Student: How does a nanobody grip a site where greasy side chains lie among acidic ones, across helices and loops? The target is a DUF1871 family protein from Sphingomonadaceae.

Target sequence: MTELDAIKMLLWKEWDPIGVNDDPNASGEYDAYAEQLYGMLSRGADDDELARHLSWCVTALIGLGADDAHSSSIARKAVAIHLCHARK

Starting binder: QVQLQESGGGLVQAGGSLRLSCAASGSSFSLYDMGWYRQAPGKQRELVAHSFASGFIHYADSVKGRFTISRDNAKNTVYLQMNSLKPEDTAVYYCNAILPRGPDGIEGYWGQGTQVTVSS

A model of the two together, with the target as the first chain:
Amino acid sequence: MTELDAIKMLLWKEWDPIGVNDDPNASGEYDAYAEQLYGMLSRGADDDELARHLSWCVTALIGLGADDAHSSSIARKAVAIHLCHARK
Amino acid sequence: QVQLQESGGGLVQAGGSLRLSCAASGSSFSLYDMGWYRQAPGKQRELVAHSFASGFIHYADSVKGRFTISRDNAKNTVYLQMNSLKPEDTAVYYCNAILPRGPDGIEGYWGQGTQVTVSS
């Protein structure tokens, strides 16, 4: 499983700000957000930067209330995925 | 760049119906995720219905079975058919457009809103 695929699965399974992760037909709906996180990680972003970005996506793009603790949890998992794959 | 203009709001008695429209300007409408949101005074904005560019449709639990989102890509328009309206549906309704893969990343746009008032 590629790093990007792992980030896509993380966002769909656990981030899911719109609430669609119970329908497999929606599994690709956060892929653009995962691509942005992947790019940020590739440029050396840390978990604080990712968390702020995720909270911004929820509030500014999607238009819902932010859950900063949730954004931080997802950001830490994304960094862990990146570190696991960076050995290549 | 996209501009969104909602219309179709108004005053309606409980049990009644309204049809909201959101006309989008600009190109590539079929690439956008389109959504309807609402905000009552003093409350956070909440999702009502979302029509993804993929064709997947999602509704908030509070409106399932009563509201229907649809889109007409030829007219660059998304609709919200609201049936069996209740006083708790009273809010300003906003149209939202998200372009998931724009030139500078993910792009989001909001309309100015249209008032829906449901009297008991």
């Amino acid at each position: 499983m590629t790093e990007l695929d792992a980030i896509k699965m993380l966002l769909w399974k656990e981030w899911d700000p719109i609430g669609v992760n119970d329908d497999p037909n929606a599994s690709g709906e956060y892929d653009a957000y995962a691509e942005q996180l992947y790019g940020m990680l590739s440029r050396g972003a840390d978990d604080d930067e990712l968390a702020r970005h995720l909270s911004w996506c929820v509030t500014a793009l999607i238009g819902l209330g932010a859950d900063d603790a949730h954004s931080s949890s997802i950001a830490r998992k994304a960094v862990a995925i990146h570190l696991c794959h960076a050995r290549k | 760049q996209v501009q969104l203009q909602e219309s179709g709001g108004g005053l309606v008695q409980a049990g009644g119906s309204l049809r909201l429209s959101c006309a989008a300007s600009g190109s590539s409408f079929s690439l956008y995720d389109m959504g309807w949101y609402r905000q009552a005074p003093g409350k956070q904005r909440e999702l009502v219905a979302h029509s993804f560019a993929s064709g997947f449709i999602h509704y908030a639990d509070s409106v399932k079975g009563r509201f229907t989102i649809s889109r007409d890509n030829a007219k660059n328009t998304v609709y919200l058919q609201m049936n069996s309206l209740k006083p708790e549906d009273t809010a300003v309704y906003y149209c939202n457009a998200i372009l998931p893969r724009g030139p500078d990343g993910i792009e989001g746009y909001w309309g100015q809103g249209t008032q829906v008032t449901v009297s008991s």

Tutor: It has to cover nonpolar surface while leaving charged groups either water or a partner. Every structure and binding effect here is computed, not measured. Numbering is sequential along each chain, with no antibody scheme.

Student: In the first trial, would you expect S to Y at position 54 and F to N at position 56 to help the binder engage?

Tutor: No, they should hinder engagement greatly. In CDR2, S54 hydrogen-bonds to target E29, and F56 lies against the target loop at V20, D23, N25 and A26. The variant has no reliable pose, and neither substitution can be blamed alone.

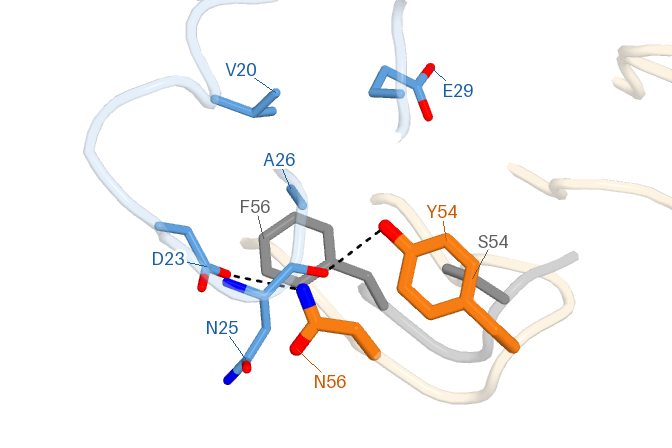
S to Y at position 54 and F to N at position 56, old side chains gray and new orange, with target V20, D23, N25, A26 and E29 in blue. In every panel, a dashed line is a polar contact in that particular model; the text counts only contacts that most of the models share.

Student: Can F to Q at position 56 with R to Y at position 101 out-bind the running best?

Tutor: No, it is predicted to fall short. Q56 keeps only target N25. In CDR3, Y101 touches and hydrogen-bonds to target A32 and E35, but arginine's salt bridge to E35 is gone. Either loss could matter.

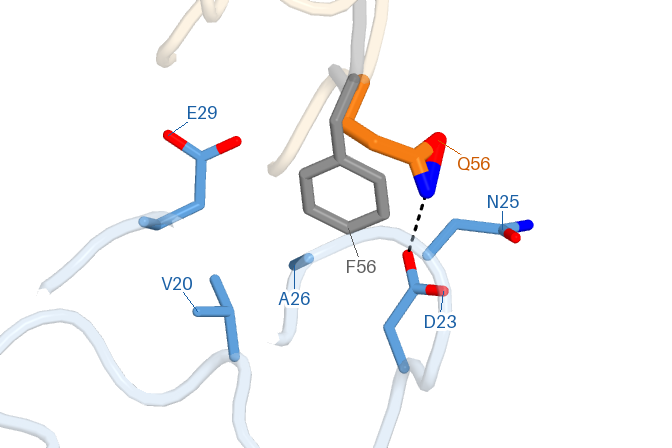
F to Q at position 56, beside target V20, D23, N25 and A26.

Student: With F to Y at position 52 and P to M at position 100, does the binder hold on any differently?

Tutor: Yes, it loses much of its predicted hold. Binder F52 rests on target I18 and E29, while P100 grazes target A32. The variant cannot be placed confidently, so the cause stays open.

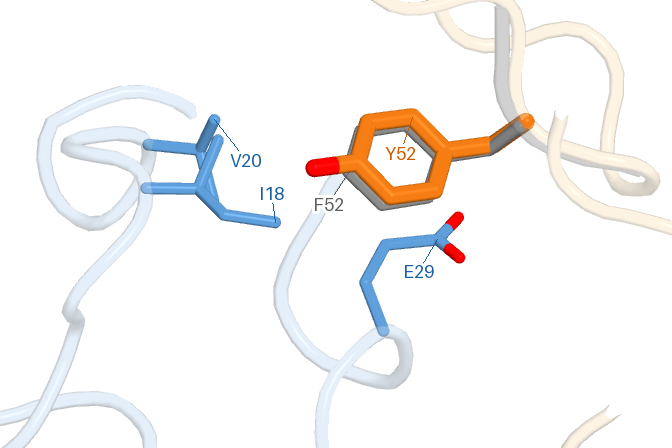
F to Y at position 52, overlaid on the earlier pose, with target I18, V20 and E29.

Student: Is F to S at position 56 with G to F at position 105 an upgrade?

Tutor: No, a large predicted downgrade, with no dependable pose. Serine removes the ring covering the target loop, and phenylalanine adds bulk where G105 just brushes target Q36. Either might be responsible.

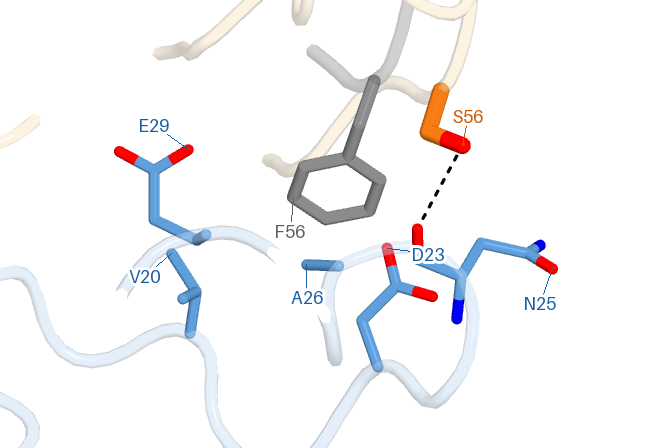
F to S at position 56, near target V20, D23, N25 and A26.

Student: Would you expect P to L at position 100 and I to M at position 106 to help?

Tutor: Yes, they should help greatly, and this becomes the running best. Where proline made little contact, L100 nestles against target A32 and Y33. M106 keeps target Y33, Q36 and L61, gives up A32 and reaches W56. Binder D33 also no longer sits near the like-charged target E29. Fuller nonpolar coverage of the helices is a plausible reason, though neither substitution is isolated.

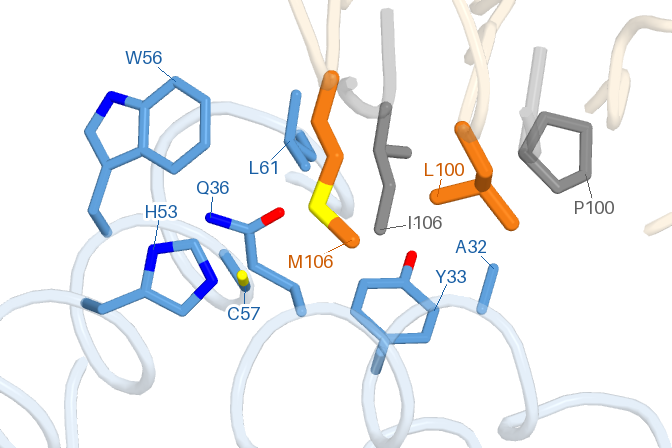
P to L at position 100 and I to M at position 106, with target A32, Y33, Q36, W56 and L61.

Student: Can F to N at position 52 with G to S at position 108 out-bind that design?

Tutor: No, it falls far short in the prediction. N52 hydrogen-bonds to target E29 but abandons the ring's packing against I18, V20 and E29. S108 gains a backbone bond to target L61, and binder H50 bonds to target E29. However, binder S54, H58 and N96 lose their hydrogen bonds, and D33 again nears the target's E29. The new bonds apparently cannot compensate.

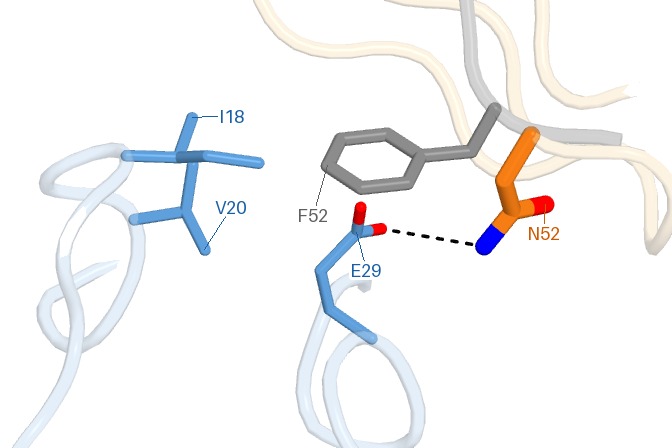
F to N at position 52, with target I18, V20 and E29.

Student: Do F to Y at position 52 and M to F at position 106 change the hold?

Tutor: Yes, the modelled hold is far weaker, and the pose is uncertain. Tyrosine adds a hydroxyl near target I18 and V20, while a rigid ring replaces flexible methionine against the helices. Either could fit badly.

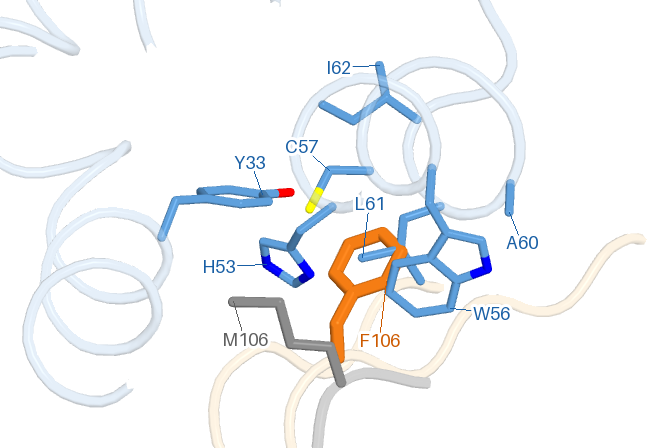
M to F at position 106, overlaid on the earlier pose, with target Y33, W56 and L61.

Student: Is R to V at position 101 an upgrade?

Tutor: No, a steep predicted downgrade. R101 leans on target A32 and forms a salt bridge with E35, whereas valine makes no lasting contact. This lone substitution suggests that arginine's reach, charge or both matter.

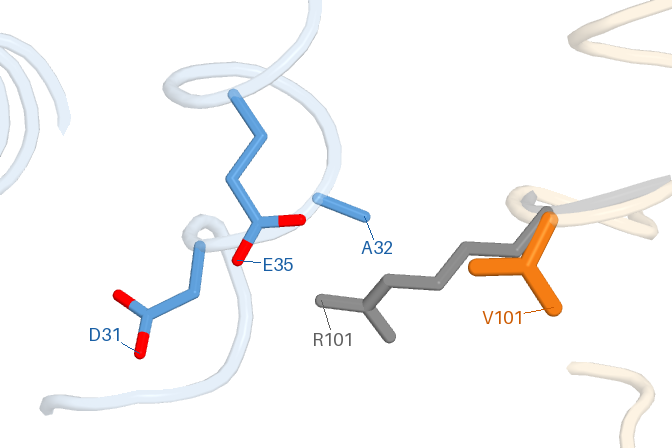
R to V at position 101, with target D31, A32 and E35.

Student: Should F to Y at position 56 and G to A at position 108 help engagement?

Tutor: Yes, they should help, and both carry forward. Y56 retains the ring's loop contacts, adds target E29 and hydrogen-bonds to target D23. A108 sets a methyl against target L61, which glycine hardly reached. Both look useful, but their shares are unknown.

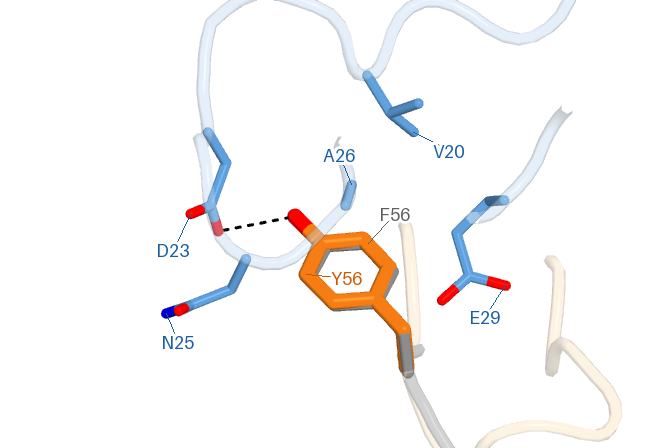
F to Y at position 56, with target V20, D23, N25, A26 and E29.

Student: Can F to I at position 52 out-bind the new running best?

Tutor: No, it is expected to fall far short, and no trustworthy pose emerges. Isoleucine is nonpolar too, so the patch at target I18, V20 and E29 seems to need shape as well as greasiness.

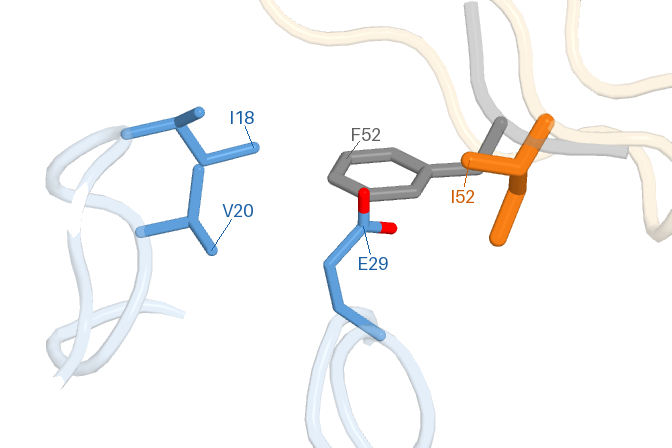
F to I at position 52, beside target I18, V20 and E29.

Student: If we swap in F to M at position 52 and I to L at position 98, does the hold change?

Tutor: Yes, the predicted hold drops sharply. M52 keeps target E29 but loses I18 and V20, and L98 keeps target L61 but loses I62. Binder Y37 picks up target G63, while binder N96 loses its bond to the target's L61 backbone. Thinner packing at either position may explain it.

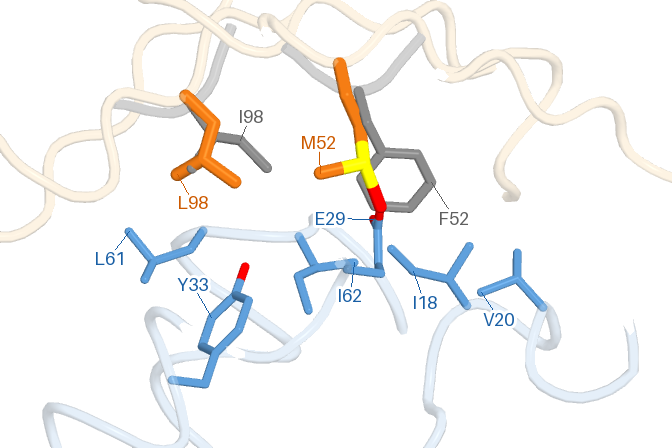
F to M at position 52 and I to L at position 98, with target I18, V20, E29, L61 and I62.

Student: Is H to F at position 50 an upgrade?

Tutor: Yes, a predicted upgrade, and it joins the running best. Both rings touch target I18 from CDR2, so contacts alone don't explain it. Perhaps the less polar phenylalanine better suits that hydrocarbon side chain.

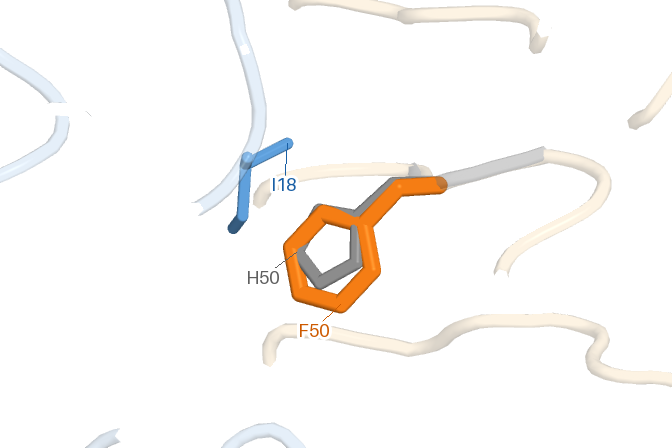
H to F at position 50, beside target I18.

Student: Would you expect F to L at position 52 and Y to F at position 56 to help?

Tutor: No, they should hinder engagement severely. Leucine removes the ring over target I18 and V20, and F56 lacks the hydroxyl for bonding to target D23. Without a credible pose, the new contacts are unknown.

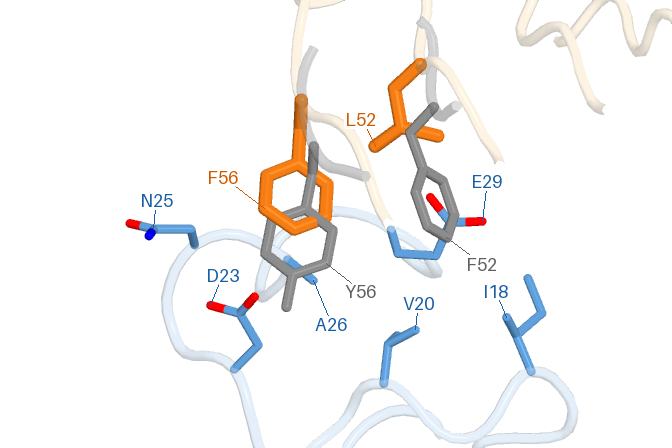
F to L at position 52 and Y to F at position 56, with target I18, V20, D23 and E29.

Student: Can S to Y at position 54 with H to I at position 58 out-bind the running best?

Tutor: No, its computed binding falls far short, with no settled pose. S54 bonds to target E29, and H58 bonds to the target's I18 backbone while touching I18, G19 and V20. Isoleucine's side chain cannot hydrogen-bond, and tyrosine may be too large, but this trial cannot separate them.

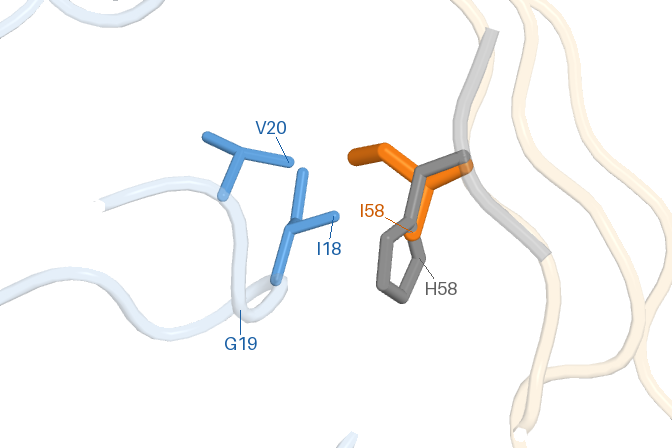
H to I at position 58, overlaid on the earlier pose, with target I18, G19 and V20.

Student: With Y to W at position 56, does the binder hold on differently?

Tutor: Yes, it is predicted to hold far less well. W56 keeps the loop contacts and a hydrogen bond to target D23, losing only E29. That hardly explains so large a drop, though the bigger ring may sit awkwardly.

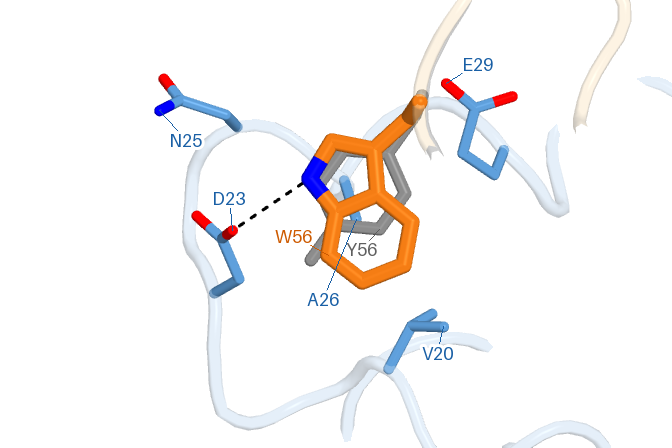
Y to W at position 56, with target V20, D23, N25, A26 and E29.

Student: Is I to D at position 98 an upgrade?

Tutor: No, a major downgrade in the model, leaving the pose unresolved. In CDR3, I98 lies against target L61 and I62. Burying a carboxylate there would probably strip away its water without supplying a countercharge.

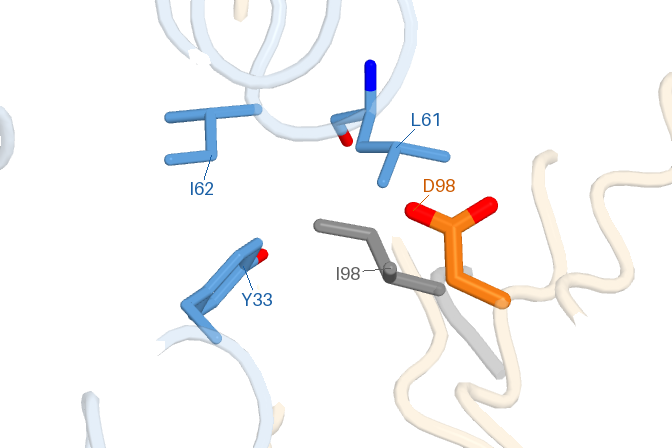
I to D at position 98, with target Y33, L61 and I62.

Student: Would you expect F to L at position 52, on its own, to help?

Tutor: No, it should hinder engagement greatly, and no convincing pose appears. Even with binder Y56 intact, leucine apparently cannot replace the flat ring against target I18, V20 and E29.

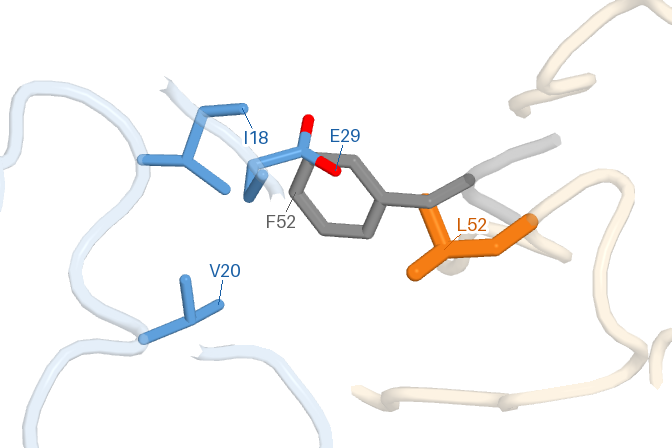
F to L at position 52, with target I18, V20 and E29.

Student: Which design is best overall?

Tutor: The one carrying H to F at position 50, F to Y at position 56, P to L at position 100, I to M at position 106 and G to A at position 108. Its predicted binding is far better than the starting design's, and its interface is confidently modelled.

Final binder: QVQLQESGGGLVQAGGSLRLSCAASGSSFSLYDMGWYRQAPGKQRELVAFSFASGYIHYADSVKGRFTISRDNAKNTVYLQMNSLKPEDTAVYYCNAILLRGPDGMEAYWGQGTQVTVSS

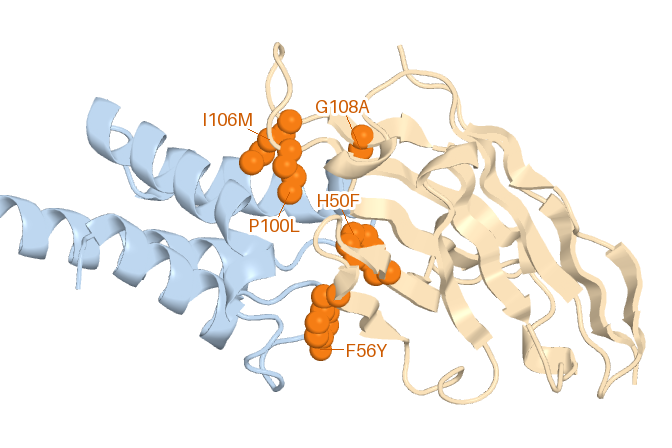
The final complex, with the target pale blue, the binder pale orange and side chains that differ from the start as orange spheres.

Student: So what does this target want from a binder?

Tutor: In CDR2, the predictions favor particular rings: F52 over target I18, V20 and E29, F50 beside I18, and Y56 along the loop, bonding to D23. Binder S54 and H58 supply hydrogen bonds, though neither is tested alone.

In CDR3, they favor nonpolar I98, L100, M106 and A108 against the target helices, the last three supported only by paired substitutions, with R101 reaching target E35. Framework Y37 and W110 cover the target from I62 to L64, but go untested.

They disfavor tryptophan at binder position 56, aspartate at 98 and valine at 101. Every variant that replaces F52 or removes the ring at 56 also fares worse. Overall, the predictions favor adding modest nonpolar bulk while preserving the aromatic contacts, hydrogen bonds and salt bridge.